The binder, a nanobody, covers a patch of loops, helices and strands on an RTX toxin-activating lysine-acyltransferase from Betaproteobacteria. Every structure and outcome here comes from prediction, with nothing measured in an assay.

Target: MNAHAPSIAIVAPGLIEQRWNEAEVLGSAVWLWMHSASHRDFPLHTLPTLLLPAIKHRQFILASQADKPVFYLSWANFDLQAERRYLSNNPLSMPEADWNCGDRQWLLDWVAPFGHTQAMSRMLKRRLFANRCLRTLYHRGNERGFRIKHFRGSAVLPAQAREWFESHPVAYPDQSSPD

Starting nanobody: QVQLVESGGGPVEAGGSLRLSCAASGRDFRYAFMAWFRQAPGKEREFLSVLSASGDTLSIADSVKGRFTMSRDPAKITVYLQMNGLKPEDTAVYYCAAQAPGFVNGIPIEPRYDDWGQGTQVTVSS

Here is the predicted structure of the unmutated complex.
Amino acid sequence: MNAHAPSIAIVAPGLIEQRWNEAEVLGSAVWLWMHSASHRDFPLHTLPTLLLPAIKHRQFILASQADKPVFYLSWANFDLQAERRYLSNNPLSMPEADWNCGDRQWLLDWVAPFGHTQAMSRMLKRRLFANRCLRTLYHRGNERGFRIKHFRGSAVLPAQAREWFESHPVAYPDQSSPD
Amino acid sequence: QVQLVESGGGPVEAGGSLRLSCAASGRDFRYAFMAWFRQAPGKEREFLSVLSASGDTLSIADSVKGRFTMSRDPAKITVYLQMNGLKPEDTAVYYCAAQAPGFVNGIPIEPRYDDWGQGTQVTVSS
């Protein structure tokens, strides 16, 4: 065995049967936010809307390396109307009931301030989300509107993934009045 | 409820400089991401730069990298766009925009900025 790559410990109680502690996960997630340029300026009062619901619903993955948090992600499981609200509205207005009301899975927060994105993406595709089709918002440069990425786990055949995405078309918001 | 007011635009000769300002009124946006956009005649609105609440530049468009710099004042209620080496192609209406804290998966330059200013005209003559 080569010891240059310490193992990564996963806490994901919605995917893996394991013992876990809610306050410990909250503390680790906040610690990761503090080290993220995109998150560290968020005020404390945003936690009940942006962070806590995922933890309470067990819709998160926390990864640690050498006992230090290195990665946190969250997801929601939307129905059609919740997906439409998510794509139309400010995230701070997201009702708690929307977090787990359907089968349309979306990755929401991705916090990897120490460079673990590629490794975590590979782990999700091959392991924790191997049997999943899901979506995420993505932006690049000066693009108008939002761009949506489709994710297919390694155990989902391309034809199965195509069928799933076609039967769950994106609930695009009304485009009659730009904001 | 929230008003963002841009200022500092106007005519300028090619190679010149301008500093645009964006002041907020009505709502505290000290925690918001702040961005600059521009729209040239007959073109779509173009993203330029986005700044975190603490003043870190999170992204800047390649078309203006090295020439434009975004900053915030210590009170975080005013943001600036310093524009150097201006070219006729920089002629546009420049808009300030704000996005509240939210989910972040990548760079937070989403087109759903919650609040927008009215714009300030920059005209670069050759």

Numbering is sequential along each chain, not by an antibody scheme. Each mutant is compared with the template, the best design so far. Swapped residues are always the binder's.

## Mutant 1

Proline replaces Phe33, which rests on target Ser38 and Phe42, and valine replaces Ala100, which grazes target Asn90 and Leu92. With both applied, predicted binding is sharply reduced. No reliable pose emerges; losing the aromatic contact in CDR1 may contribute.

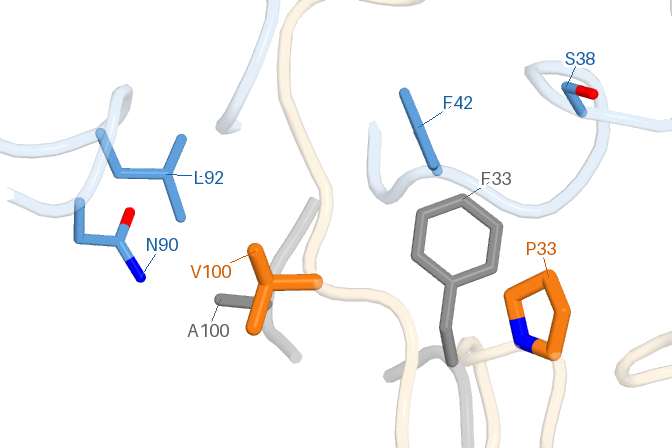
Proline at 33 and valine at 100 near target Ser38, Phe42, Asn90 and Leu92, with old side chains gray, new ones orange and target residues blue. Only one of the repeated predictions is pictured each time, with dashes for its possible hydrogen bonds; the discussion ignores those that don't recur across predictions.

## Mutant 2

Tryptophan takes the place of Phe33, and glutamate that of Pro101, which sits against target Phe42 and Thr46. Predicted call: far worse. The pose is uncertain, but extra bulk or a charge beside target Phe42 could be responsible.

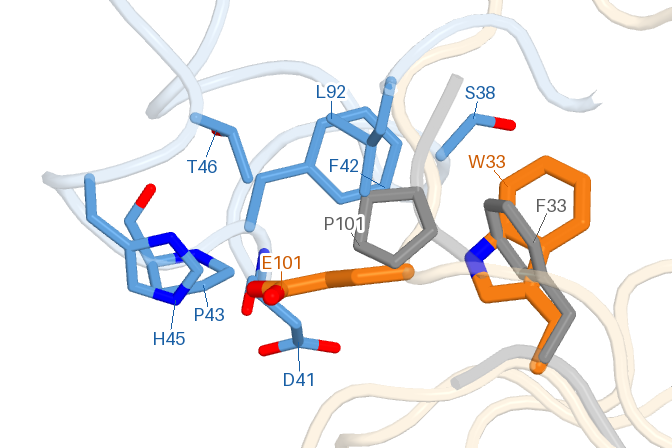
Tryptophan at 33 and glutamate at 101, laid onto the template's pose, near target Ser38, Phe42 and Thr46.

## Mutant 3

Proline replaces Gly102, which brushes target Phe42, Leu50, Pro91 and Asp109, and alanine replaces Pro111, which lies on target Phe146. If we introduce these, we expect much looser binding. The complex cannot be placed reliably; proline may forbid a backbone shape that glycine allows.

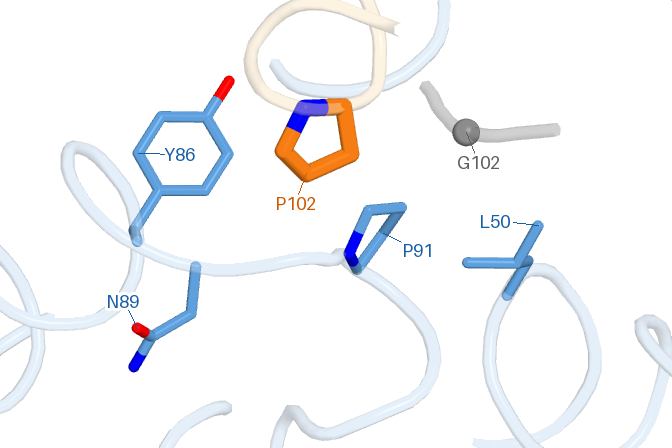
Proline at 102 near target Leu50, Tyr86 and Pro91.

## Mutant 4

Here phenylalanine stands in place of Ala100 and tyrosine in place of Phe103, whose ring fills a pocket of target Leu50, Tyr86, Pro91, Met94, Trp99 and Leu108. Predicted binding is greatly reduced, with no dependable pose. Burying a hydroxyl in that hydrophobic pocket could be costly, though the other swap may also matter.

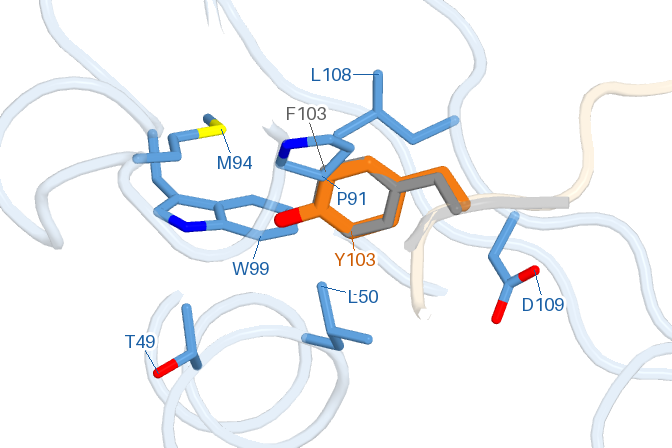
Tyrosine at 103 among target Leu50, Pro91, Met94, Trp99 and Leu108.

## Mutant 5

Leucine replaces both Ala100 and Ile109, the latter touching target His139 and Gly141. Predicted call: about the same. Leu100 still only grazes the target and Leu109 makes no lasting contact, suggesting that neither position bears much load here.

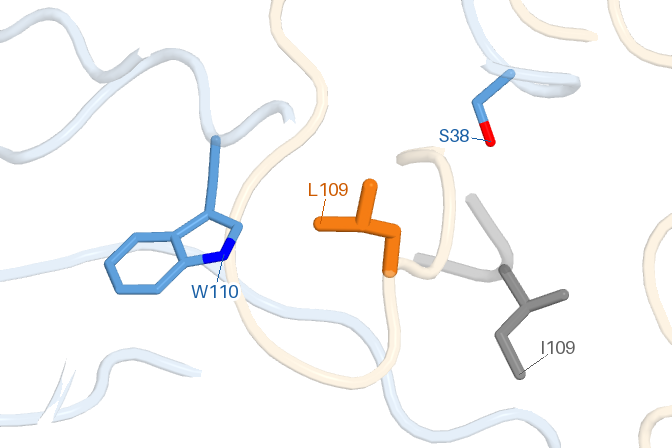
Leucine at 109, with the old binder laid onto the new pose, alongside target Ser38 and Trp110.

## Mutant 6

Threonine replaces Pro101, and phenylalanine replaces Arg112, which touches target Leu87 and hydrogen-bonds to the target Tyr86 backbone. With these introduced, we expect far looser binding. No pose is trustworthy, but the loop gives up both proline's rigidity and a hydrogen-bond donor, and either could matter.

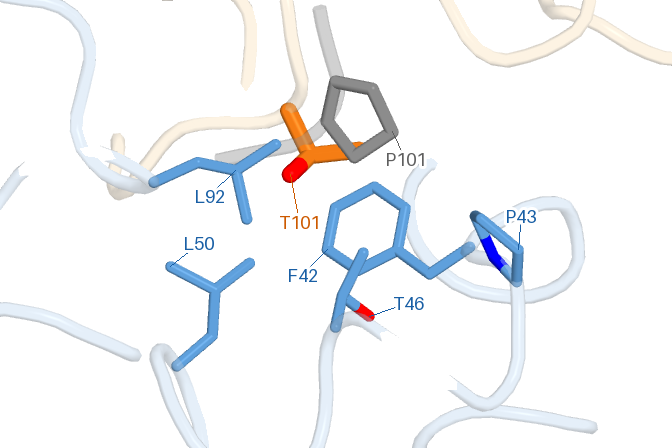
Threonine at 101 near target Phe42, Thr46 and Leu50.

## Mutant 7

Isoleucine goes in place of Phe103 and tyrosine in place of Asn105, which leans on target Trp110 and hydrogen-bonds to target Thr136. Binding is predicted to fall steeply, and the pose is unresolved. Isoleucine may underfill the pocket, while tyrosine may be too large for its site.

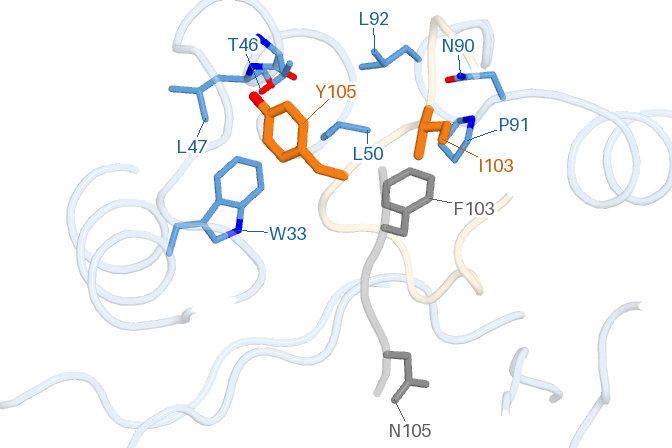
Isoleucine at 103 and tyrosine at 105, laid onto the template's pose, with target Thr46, Leu50 and Pro91.

## Mutant 8

Isoleucine in place of Phe103 is now paired with threonine in place of Ser54, which hydrogen-bonds to target Asp41. Predicted call: far worse, again without a credible pose. The shared swap points toward a need for the ring at 103, without isolating it.

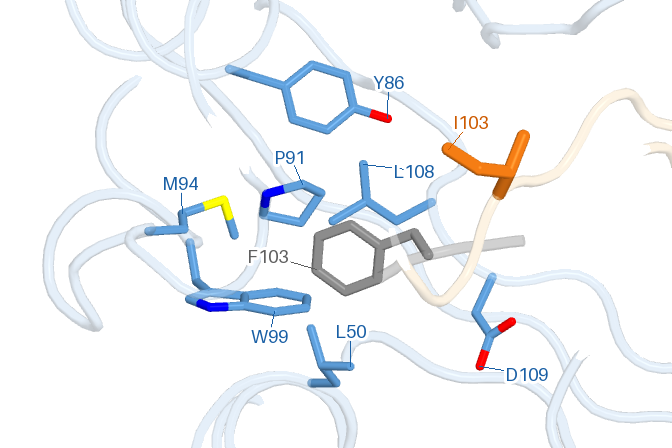
Isoleucine at 103 among target Leu50, Tyr86, Met94 and Trp99.

## Mutant 9

Proline replaces Ala32, which has no lasting target contact, and leucine replaces Pro111, the neighbor of target Phe146. If we make both swaps, we expect looser binding. Pro32 reaches target Asp41 and Phe42, but Leu111 merely skims target Gly145 and Phe146, and binder Tyr31 leaves target Pro43. The losses may outweigh the new packing.

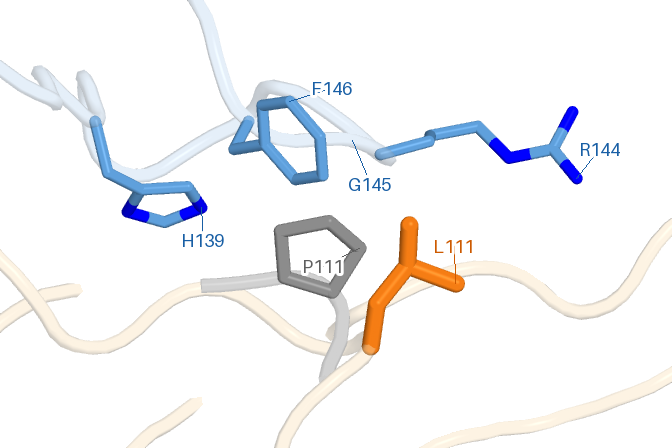
Leucine at 111 near target Gly145 and Phe146.

## Mutant 10

Aspartate stands in place of Glu110, which touches target His139, and alanine in place of Pro111. With both applied, predicted binding is enhanced, and this becomes the template. Asp110 keeps its contact, Ala111 brushes target His139 and Gly145, and binder Arg112 picks up target Phe146. Smaller side chains may let the loop resettle, but the contacts explain little, since binder Glu44 also loses its salt bridge to target Arg144.

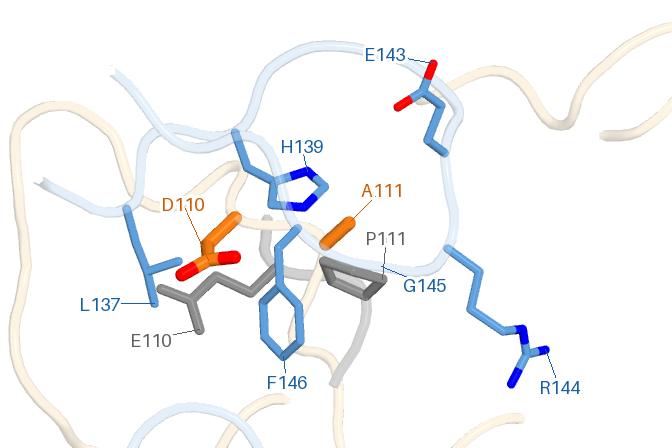
Aspartate at 110 and alanine at 111 near target His139, Gly145 and Phe146.

## Mutant 11

Histidine replaces Leu58, which rests on target Ala37, and asparagine replaces Asp114, which hydrogen-bonds to target Asn90. Predicted call: far worse. His58 makes no steady contact and Asn114 only grazes its partner. Losing the small hydrophobic contact may matter, but the swaps cannot be separated.

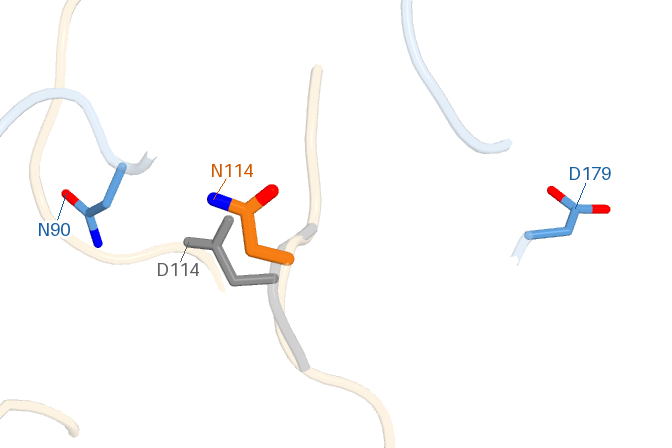
Asparagine at 114 with target Asn90 and Asp179.

## Mutant 12

Serine replaces Asn105, the partner of target Trp110 and Thr136, and histidine replaces Tyr113, which has no regular contact. With these introduced, we expect steady binding, so the template stays. Ser105 hydrogen-bonds to target Thr136 and the target Leu137 backbone, so a small polar residue seems sufficient. Binder Asp114 loses its hydrogen bond at no evident net cost.

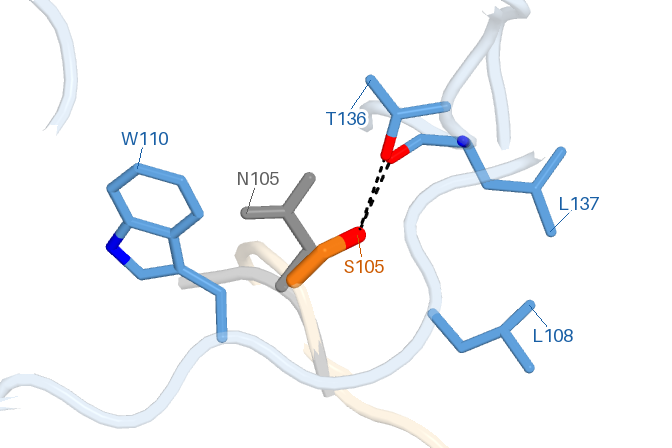
Serine at 105 near target Trp110, Thr136 and Leu137.

## Mutant 13

Proline goes in place of both Ala100 and Ala111, which lightly touch target Asn90 and target His139 and Gly145, respectively. Predicted binding is enhanced, and both swaps carry forward. The light touches become firm packing, and binder Ile107 gains a backbone hydrogen bond with target His139 and contact with target Arg140. The prolines may stiffen CDR3 in a suitable shape.

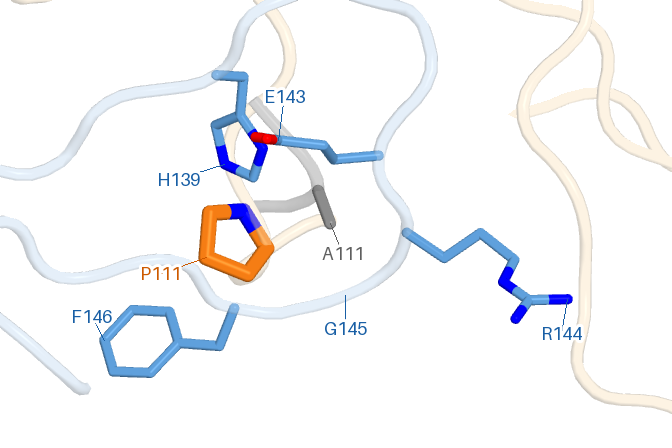
Proline at 111 near target His139 and Gly145.

## Mutant 14

Leucine replaces both Pro108, which skims target Ser38, and Arg112, which contacts target Leu87 and the target Tyr86 backbone. Predicted call: far worse. Leu108 meets target Tyr138 and Leu112 meets target Phe146, but the arginine's hydrogen bond is gone, and binder Ile107 and Pro111 each lose a contact. Hydrophobic packing seems not to repay those losses.

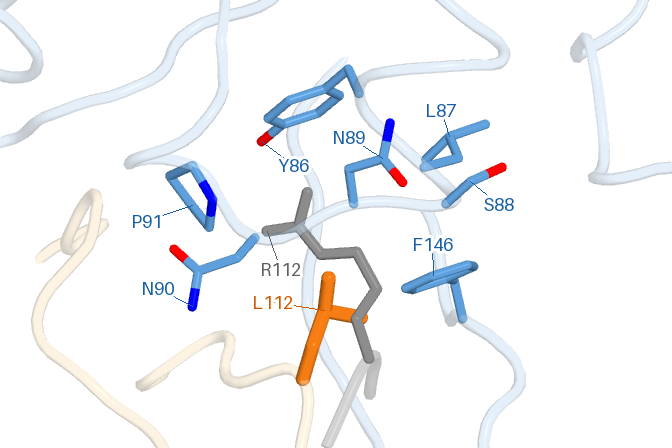
Leucine at 112 with target Tyr86, Leu87 and Phe146.

## Mutant 15

Arginine stands in place of Tyr113 and alanine in place of Asp114, neither of which holds a steady contact in the template. If we introduce these, we expect tighter binding, and the template takes both. Arg113 lies on target Tyr86 and hydrogen-bonds to the backbones of that residue and target Asn89, while Ala114 stays clear. Arginine's reach toward backbone carbonyls is a plausible reason, though removing the neighboring charge could also help.

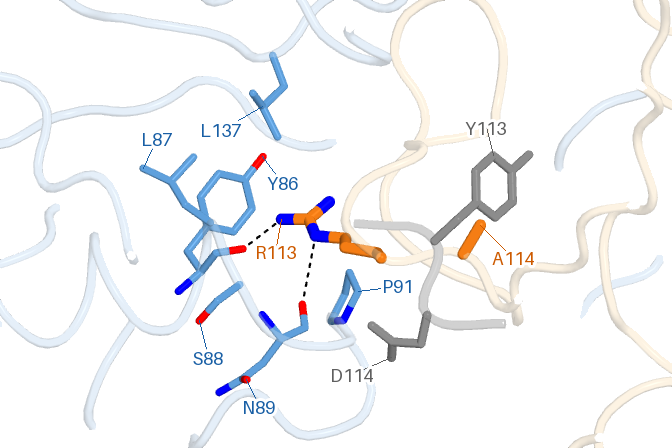
Arginine at 113 and alanine at 114 near target Tyr86 and Asn89.

## Mutant 16

Tryptophan replaces Asp56, which forms a salt bridge with target Arg40. Threonine replaces Val104, which touches target Ser38 and His39 and makes backbone hydrogen bonds to target Asp109 and Trp110. With both applied, predicted binding is reduced. Thr104 keeps those contacts and adds a hydrogen bond to target His39, whereas Trp56 finds no lasting partner. The lost salt bridge is the likelier cause.

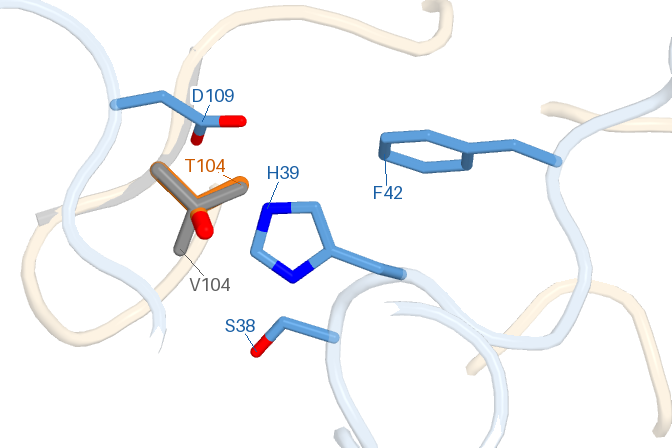
Threonine at 104 near target Ser38, His39 and Asp109.

## Mutant 17

Leucine replaces Asn105, now hydrogen-bonded to target Thr136, Leu137 and His139, and glutamate replaces Gly106, which brushes target Tyr138 and His139. Predicted call: worse. Leu105 packs broadly and Glu106 forms a salt bridge with target Arg140, yet the hydrogen bonds at 105 vanish, as does the one from binder Ile107. That polar network probably matters more than the additions.

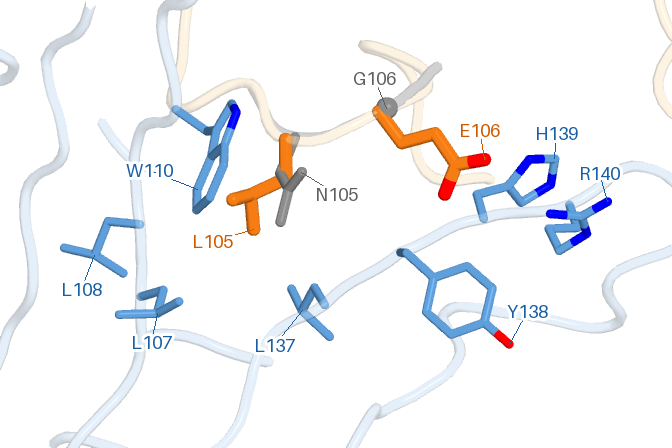
Leucine at 105 and glutamate at 106 near target Trp110, Leu137, Tyr138 and Arg140.

## What the target wants

The best design is mutant 15, with proline in place of Ala100, aspartate in place of Glu110, arginine in place of Tyr113 and alanine in place of Asp114; Pro111 is restored. It is predicted to bind far better than the start, through a confidently modelled interface.

Final nanobody: QVQLVESGGGPVEAGGSLRLSCAASGRDFRYAFMAWFRQAPGKEREFLSVLSASGDTLSIADSVKGRFTMSRDPAKITVYLQMNGLKPEDTAVYYCAAQPPGFVNGIPIDPRRADWGQGTQVTVSS

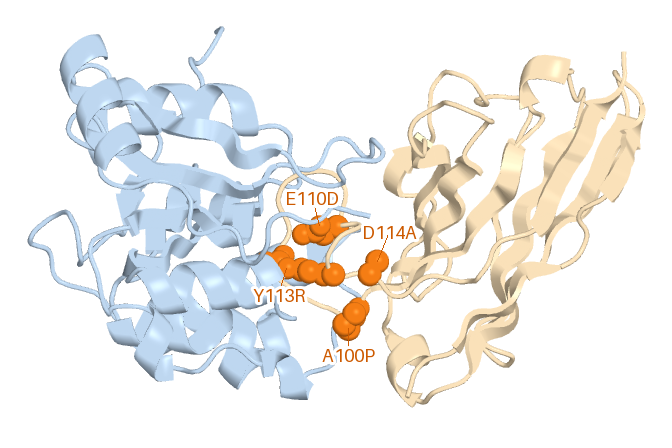
The final complex, with the target pale blue, the binder pale orange and side chains that differ from the start as orange spheres.

The predictions favor a CDR3 anchored by Phe103 in the target's hydrophobic pocket, preceded by Pro100, Pro101 and Gly102. They favor backbone pairing from binder positions 104 and 107, a small polar side chain at 105, Asp110 against target His139 and Phe146, and arginines at 112 and 113, the latter reaching the backbone of target Tyr86 and Asn89. Outside CDR3, they favor keeping Phe33 on target Phe42, Ser54 on target Asp41, an acid at 56 for target Arg40, and Leu58 on target Ala37.

Since every swap came paired, these are inferences. The predictions argue against altering the ring at 103, removing the prolines at 101 or 108, and trading polar contacts at 56, 105 or 112 for hydrophobic bulk.